# Fitting a helical minibinder to a MarR regulator

How do you grip a surface where the nonpolar side chains are mostly small, and charges lie scattered among them? This site offers alanines, isoleucines and exposed loop backbone, bordered by acids and lysines. A binder must fit the shallow nonpolar patches while compensating polar groups for the water they lose.

Our target is a bacterial MarR family transcriptional regulator: MSEKKTTVSPLEEHLGLWMRRVSNHVSQRFADGLAAREIAVAEWVLLRELFNAAAEPSALAERIGMTRGAITKIVDKLVAKGFAQRVSREDDRRFQRVELTAAGKKIVPILAEIADANDAACFAGLHKSERTQLIALLKKLADTMELRYIPTE

We start from an 88-residue minibinder that presents two helices to it: SIEERIEIVEEIITALEMMQVELNEAVARIARRLRREAGGENRERVEEIIAKLHIIKNAINFVLQEEIPELRRMLAELERIRREEEEQ

Predicted structure:
Amino acid sequence: MSEKKTTVSPLEEHLGLWMRRVSNHVSQRFADGLAAREIAVAEWVLLRELFNAAAEPSALAERIGMTRGAITKIVDKLVAKGFAQRVSREDDRRFQRVELTAAGKKIVPILAEIADANDAACFAGLHKSERTQLIALLKKLADTMELRYIPTE
Amino acid sequence: SIEERIEIVEEIITALEMMQVELNEAVARIARRLRREAGGENRERVEEIIAKLHIIKNAINFVLQEEIPELRRMLAELERIRREEEEQ
Repeated sequence: MSEKKTTVSPLEEHLGLWMRRVSNHVSQRFADGLAAREIAVAEWVLLRELFNAAAEPSALAERIGMTRGAITKIVDKLVAKGFAQRVSREDDRRFQRVELTAAGKKIVPILAEIADANDAACFAGLHKSERTQLIALLKKLADTMELRYIPTE
Repeated sequence: SIEERIEIVEEIITALEMMQVELNEAVARIARRLRREAGGENRERVEEIIAKLHIIKNAINFVLQEEIPELRRMLAELERIRREEEEQ
């Protein structure tokens, strides 16, 4: 017979607590860094997806895991900021793809450096071997849970 | 109709996804403005306000991260029903 009464596990024993605390801090710090350039995290995700090739909104939606409507609204924001543009055929305006402007292509490497610096700073307390192991464990969980969407927050 | 139901669920998911995007952007923008305008003695108070904003943001995002997948399951079921009706 156990010497302890039935108890509720301490919250600190749950990996979910620790993962949420770390994730919230990393994303908050990153969003703050992007705000200096007036770029939202969701906009950065689209900019990164478009850096190597233009894409149709439906393809972006599928890869990112958002509705086409939401992608369209985020693209509208990037177009208004001068970082993206729509290219369509004159004979079929329903066929459109999104591509970066020259300004968009220039800003992506700058934002990528912010992302790299944020990651390095947030995880500086881990040795290289610990970082490699943590990434491997998180990938294993993501595969098991069938997680496929890119975080936009 | 089944098409109308599908469109409604898609609109709801879009609205919730954009709520997450706009909330995250607004919190970051407000936090940056508050820090830029803070004086030396106001710094600690400003950081407390910003921390509360992030707590609220994280709570809303947590709820939406639970609810959006359920709506996507509903959408998938409606699309299945539509395909079955089209086959008859």

All the structures here are models, and the binding effects are predicted from them, not measured. Each step modifies the best design so far, and only improvements are carried forward.

## Val21Ile

Val21, on the binder's first helix, rests against the target's Ala42. Under Val21Ile, the interface is predicted to become weaker. No reliable complex emerges, so we can only suspect that the extra carbon crowds a close fit.

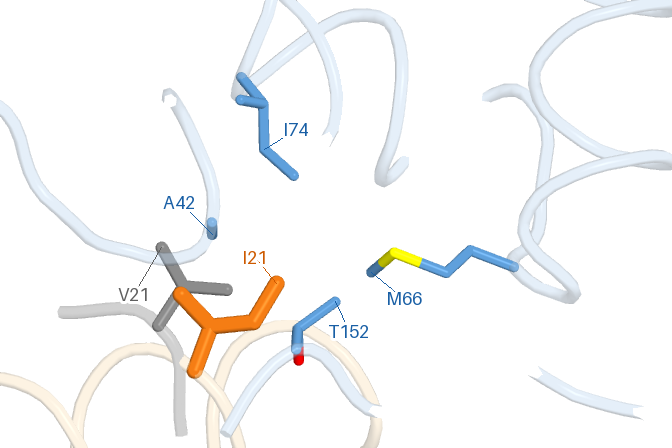
Val21Ile near target Ala42, Met66, Ile74 and Thr152, with the old side chain gray, the new one orange and target residues blue. Throughout, dashed lines are the polar contacts of just the one model drawn; the description keeps to bonds found in a majority of the models.

## Lys52Arg

Lys52, on the binder's second helix, has no lasting contact with the target. Following Lys52Arg, predicted affinity is maintained. Arginine finds no partner either, and although binder Glu25 gains a salt bridge to target Lys81, we keep the starting design.

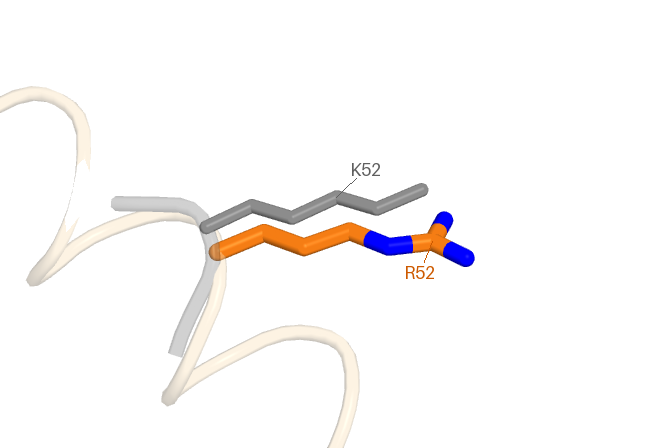
Lys52Arg, with no target residue close enough to draw.

## Ile2Val + Glu17Gln + Glu22Lys + His54Arg

Binder Ile2 is off the interface, while Glu17 hydrogen-bonds to target Thr67 and lies against Met66 and Ala70. Binder Glu22 grazes target Lys77, and His54 meets target Gln28. Together, these mutations loosen predicted binding, leaving no trustworthy placement. Lysine facing Lys77 could be repulsive, but the group does not isolate a cause.

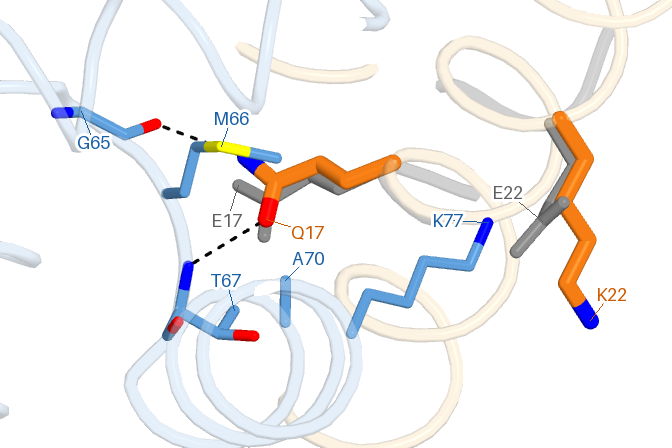
Glu17Gln and Glu22Lys beside target Gly65, Met66, Thr67, Ala70 and Lys77.

## Thr14Arg + Arg35Leu + Phe62Val + Arg72Leu

Binder Thr14 hydrogen-bonds to target Thr67 and sits over Gly69 and Ala70. The binder's Arg35, Phe62 and Arg72 respectively pair with the target's Asp32, brush Arg20 and bond to the Gly65 backbone. This variant loses predicted strength, and its docking is unresolved. Lost polar partners or crowding at position 14 could be responsible.

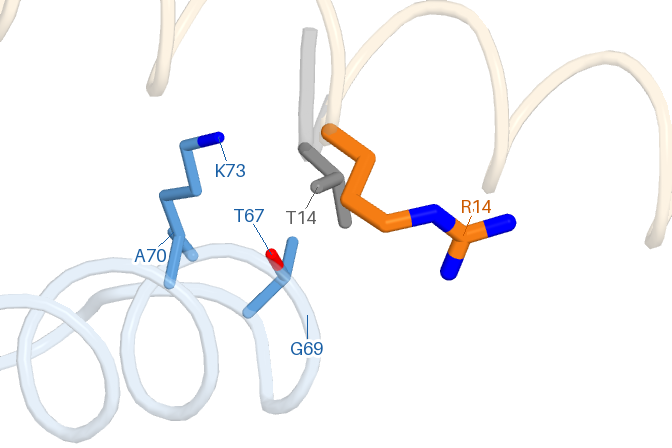
Thr14Arg beside target Thr67, Gly69, Ala70 and Lys73.

## Glu22Asp

Glu22, on the binder's first helix, only skims target Lys77. Under Glu22Asp, the modelled interface becomes stronger. Aspartate forms a salt bridge with that lysine, probably because the shorter chain positions the same charge better. Binder Glu25 also pairs with target Lys81, and binder Arg32 bonds to the backbone of target Ala35. We keep Asp22.

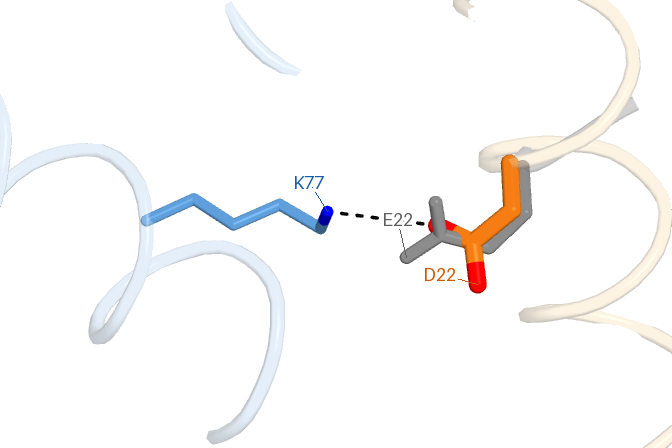
Glu22Asp beside target Lys77.

## Glu17Gln + Glu25His

Binder Glu17 hydrogen-bonds to target Thr67 and contacts Met66 and Ala70. Binder Glu25 touches target Ala40 and bridges to Lys77 and Lys81, but sits near the like charge of Glu43. Following these mutations, predicted affinity increases, and we keep both.

Gln17 bonds to the target backbone at Gly65 and Thr67, and still touches Met66. An amide can donate hydrogen bonds, which a carboxylate cannot. His25 trades the salt bridges and repulsion for contact along target Glu38, Ile39 and Ala40. Either change could explain the gain.

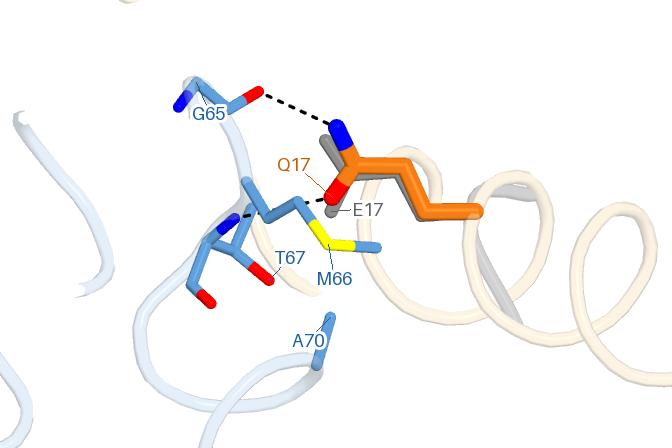
Glu17Gln beside target Gly65, Met66, Thr67 and Ala70.

## Gln17Asn

Binder Gln17 holds the backbone of the target's Gly65 to Thr67 loop. Engineered into the best design so far, Gln17Asn greatly loosens predicted binding, and no convincing complex forms. The amide is unchanged but one carbon closer to the helix, so reach is the likely problem.

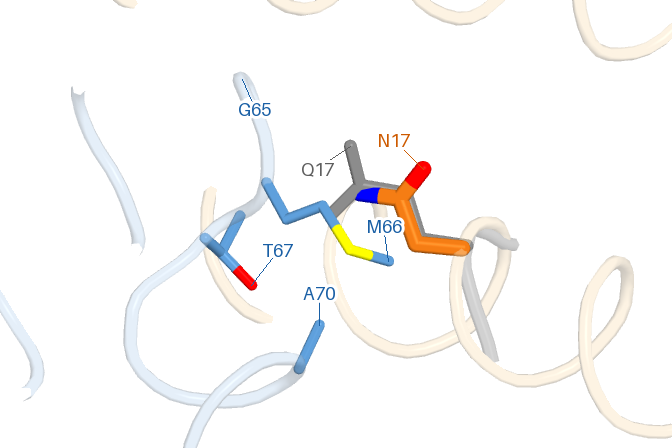
Gln17Asn, overlaid on the earlier design's pose, beside target Gly65, Met66, Thr67 and Ala70.

## His54Lys

His54, on the binder's second helix, leans on target Gln28. The His54Lys variant keeps the predicted strength of the best design so far. Lysine retains that contact and adds a salt bridge to target Asp32, while binder Lys57 bonds to Gln28. Perhaps these exposed interactions merely repay the cost of displacing water.

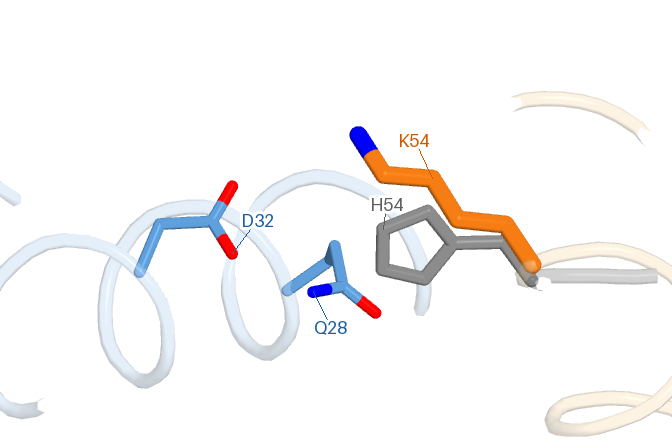
His54Lys beside target Gln28 and Asp32.

## Phe62Trp

Binder Phe62 lies against target Arg20. Under Phe62Trp, the computed interface becomes neither stronger nor weaker. Tryptophan meets the same arginine, and its larger ring apparently finds nothing more to hold.

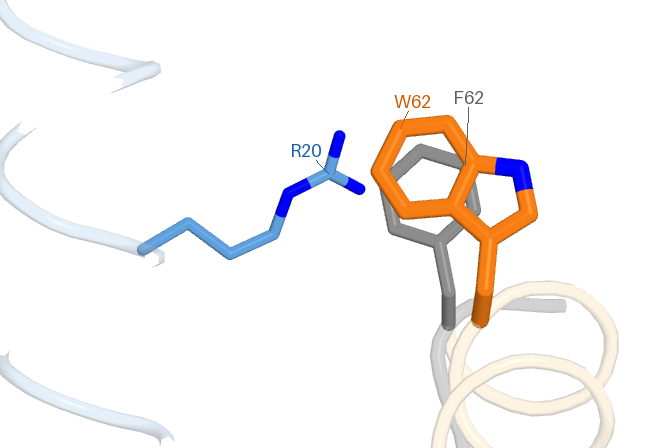
Phe62Trp beside target Arg20.

## Lys57Pro

Binder Lys57 just brushes target Gln28. Following Lys57Pro, predicted affinity is maintained. Proline makes no lasting contact. Binder Asn58 now bonds to Gln28, and at target Glu153, contact from binder Asn61 replaces a hydrogen bond from binder Gln65. These shifts may cancel, though proline usually strains a helix.

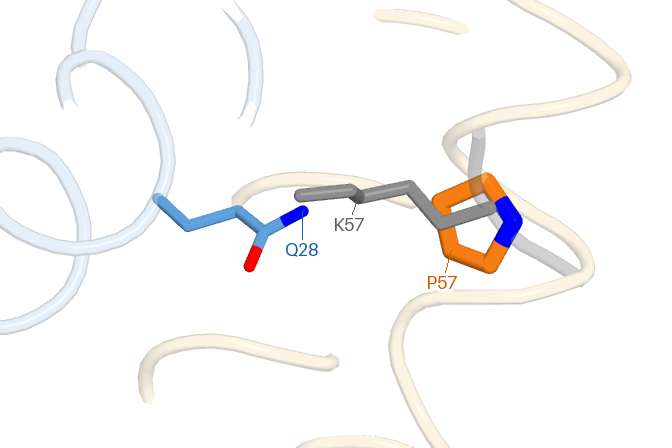
Lys57Pro beside target Gln28.

## Asn58His

Binder Asn58 makes glancing contact with target Asn24. The Asn58His mutation preserves predicted binding. The ring settles against that asparagine, and binder Asn61 bonds to target Glu153, but these additions seem too peripheral to matter.

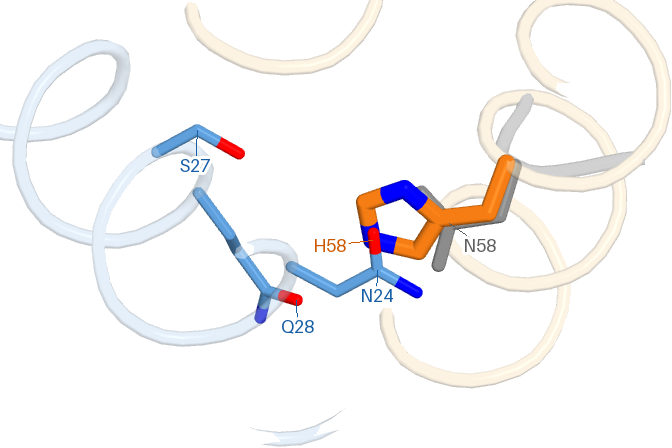
Asn58His near target Asn24, Ser27 and Gln28.

## Asn61Asp

In the best design so far, binder Asn61 has no regular partner. The Asn61Asp variant keeps the same predicted strength. Aspartate approaches the like charge of target Glu153, and binder Gln65 loses its bond there. The contacts do not explain why this costs so little.

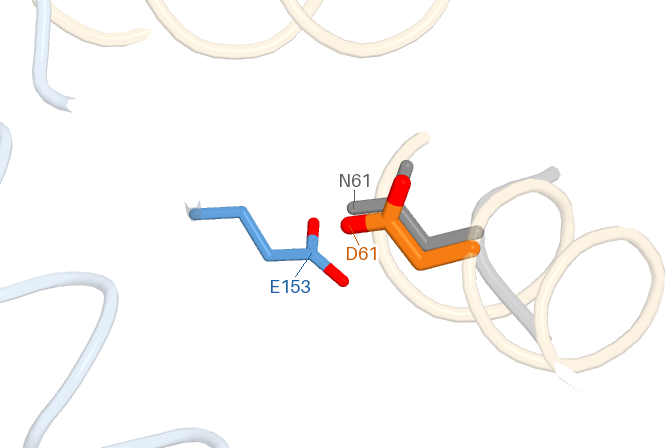
Asn61Asp beside target Glu153.

## Asn24His

The binder's Asn24, on the first helix, scarcely reaches target Glu153. Under Asn24His, the interface is expected to become weaker. The ring meets target Ala31, while binder His25 loses contact with target Glu38. The added bulk may disturb the neighbouring fit.

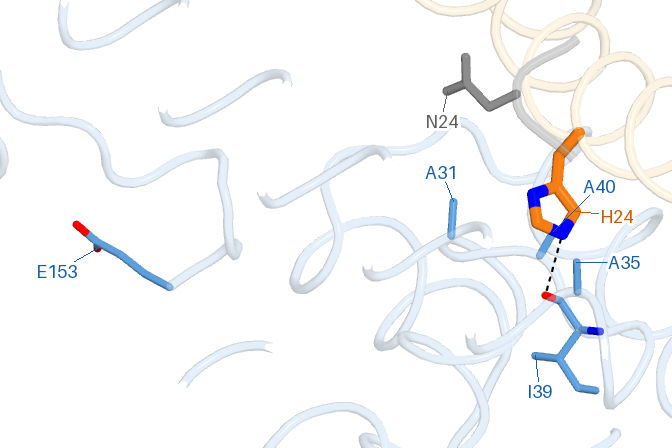
Asn24His near target Ala31, Ala35, Ile39, Ala40 and Glu153.

## His25Gln + His54Lys

Binder His25 lies along target Glu38, Ile39 and Ala40, and binder His54 against target Gln28. Following both mutations, predicted affinity is maintained. Gln25 touches only Ala40, while Lys54 keeps Gln28 and again pairs with target Asp32. Since His54Lys alone changes little, glutamine seems an adequate substitute at 25. Both histidines stay.

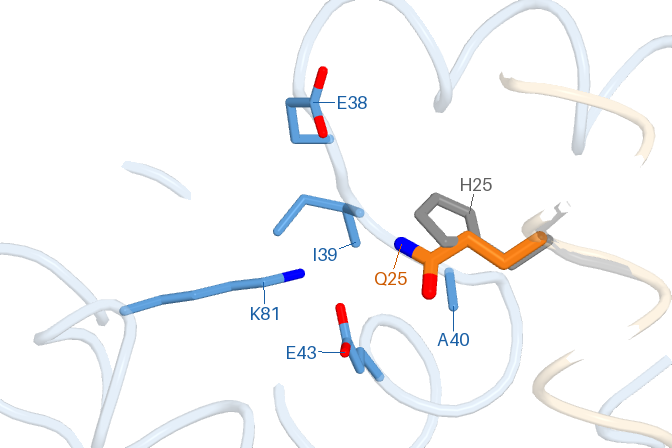
His25Gln near target Glu38, Ile39, Ala40, Glu43 and Lys81.

## His25Val

Again we begin with binder His25 spanning the target's Glu38 to Ala40 loop. The His25Val mutation loosens predicted binding. Valine touches only Ala40, but so does glutamine, so lost contact is an incomplete explanation. A short, branched, nonpolar chain may suit both the helix and these polar surroundings less well.

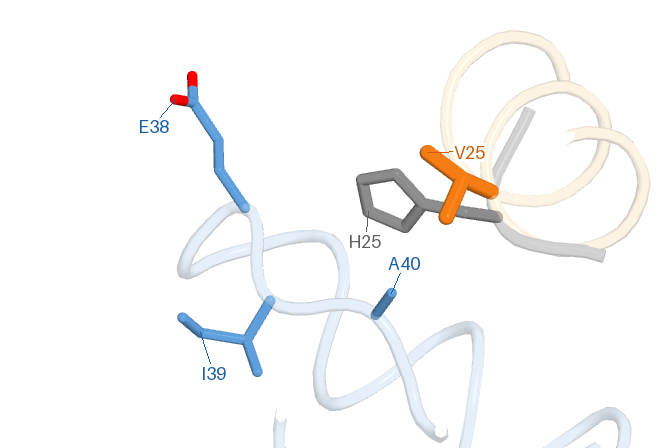
His25Val beside target Glu38, Ile39 and Ala40.

## Arg29Leu

Arg29, on the binder's first helix, hardly touches target Ala35. The Arg29Leu variant gains predicted strength over the best design so far. Leucine nestles against target Ala35 and Glu38, plausibly covering surface that arginine leaves unused. We carry it forward.

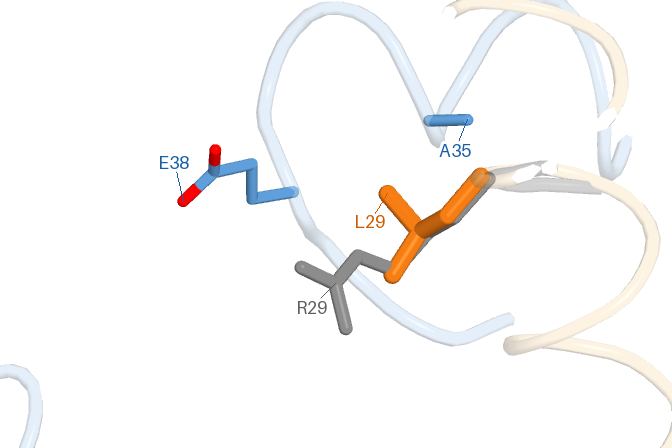
Arg29Leu beside target Ala35 and Glu38.

## Thr14Asp + Asn24Asp + His54Gln + Arg72Ser

Binder Thr14 bonds to target Thr67 and contacts Gly69, Ala70 and Lys73, while binder Asn24 grazes target Glu153. Binder His54 now hydrogen-bonds to target Gln28, and Arg72 to target Gly65 and Tyr149. Under these mutations, the predicted interface becomes much weaker.

Asp14 pairs with Lys73 and bonds to the Ala70 backbone, but loses Thr67. Gln54 touches Gln28 without a hydrogen bond, and Asp24 and Ser72 lack partners. Burying a carboxylate at 14 may be costly, though no mutation is isolated.

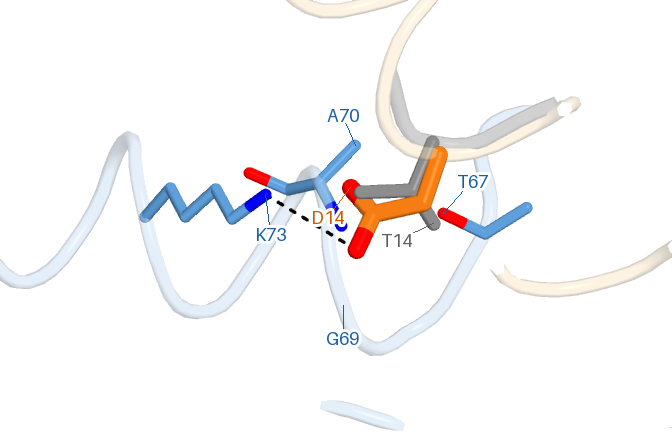
Thr14Asp beside target Thr67, Gly69, Ala70 and Lys73.

## Leu29Lys + Arg32Leu + His54Arg + Arg72Ser

Binder Leu29 contacts target Ala35 and Glu38, and binder Arg32 covers target Ala35 and Ala36. Binder His54 bonds to target Gln28, and Arg72 to target Gly65 and Tyr149. Following these mutations, predicted affinity increases, and we keep them all.

Lys29 forms a salt bridge with Glu38, and Leu32 offers the alanines a nonpolar partner. Arg54 keeps the Gln28 hydrogen bond and adds a bridge to target Asp32, while Ser72 makes no lasting contact. Better matching of charge and nonpolar surface probably helps, but we cannot divide the credit.

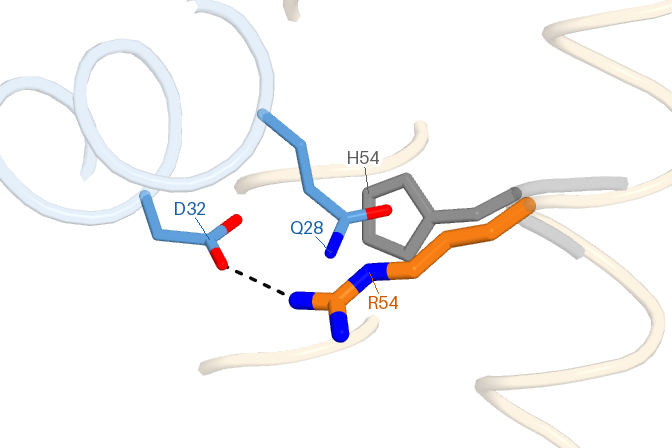
His54Arg beside target Gln28 and Asp32.

## What this target wants

That variant is the best overall, with a confidently modelled interface and far stronger predicted binding than the start: SIEERIEIVEEIITALQMMQVDLNHAVAKIALRLRREAGGENRERVEEIIAKLRIIKNAINFVLQEEIPELSRMLAELERIRREEEEQ

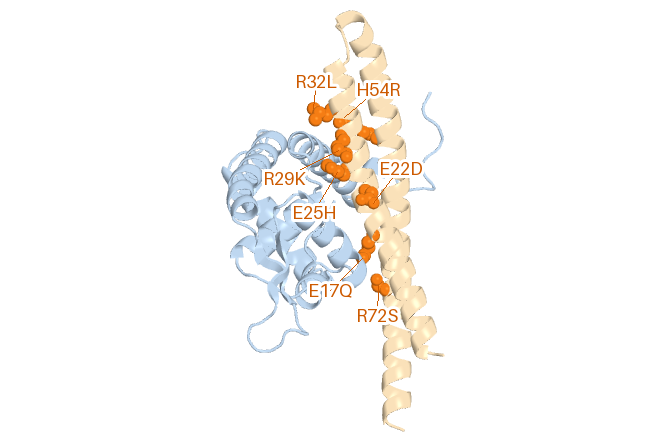
The final complex, with the target pale blue, the binder pale orange and side chains that differ from the start as orange spheres.

The predictions favor a closely fitted first helix. At the target's Gly65 to Ala70 stretch, keep binder Thr14 and a side chain at 17 with glutamine's reach, ideally able to bond to backbone. Binder Ile13, Met18, Val21, Ala28 and Leu32 supply nonpolar contact, with valine preferred to isoleucine against target Ala42.

Around these, the predictions favor Asp22 facing target Lys77, and histidine, or possibly glutamine, at 25. Position 29 does well engaging target Glu38, with leucine or, among other mutations, lysine. On the second helix, Arg54 meets target Gln28 and Asp32, though a salt bridge alone brings no predicted gain there. Single changes at binder positions 52, 57, 58, 61 and 62 make little difference.

The models argue against shortening 17, adding bulk at 21 or 24, and placing valine at 25. More tentatively, since the evidence comes from grouped mutations, they discourage a charge at 14 or lysine at 22.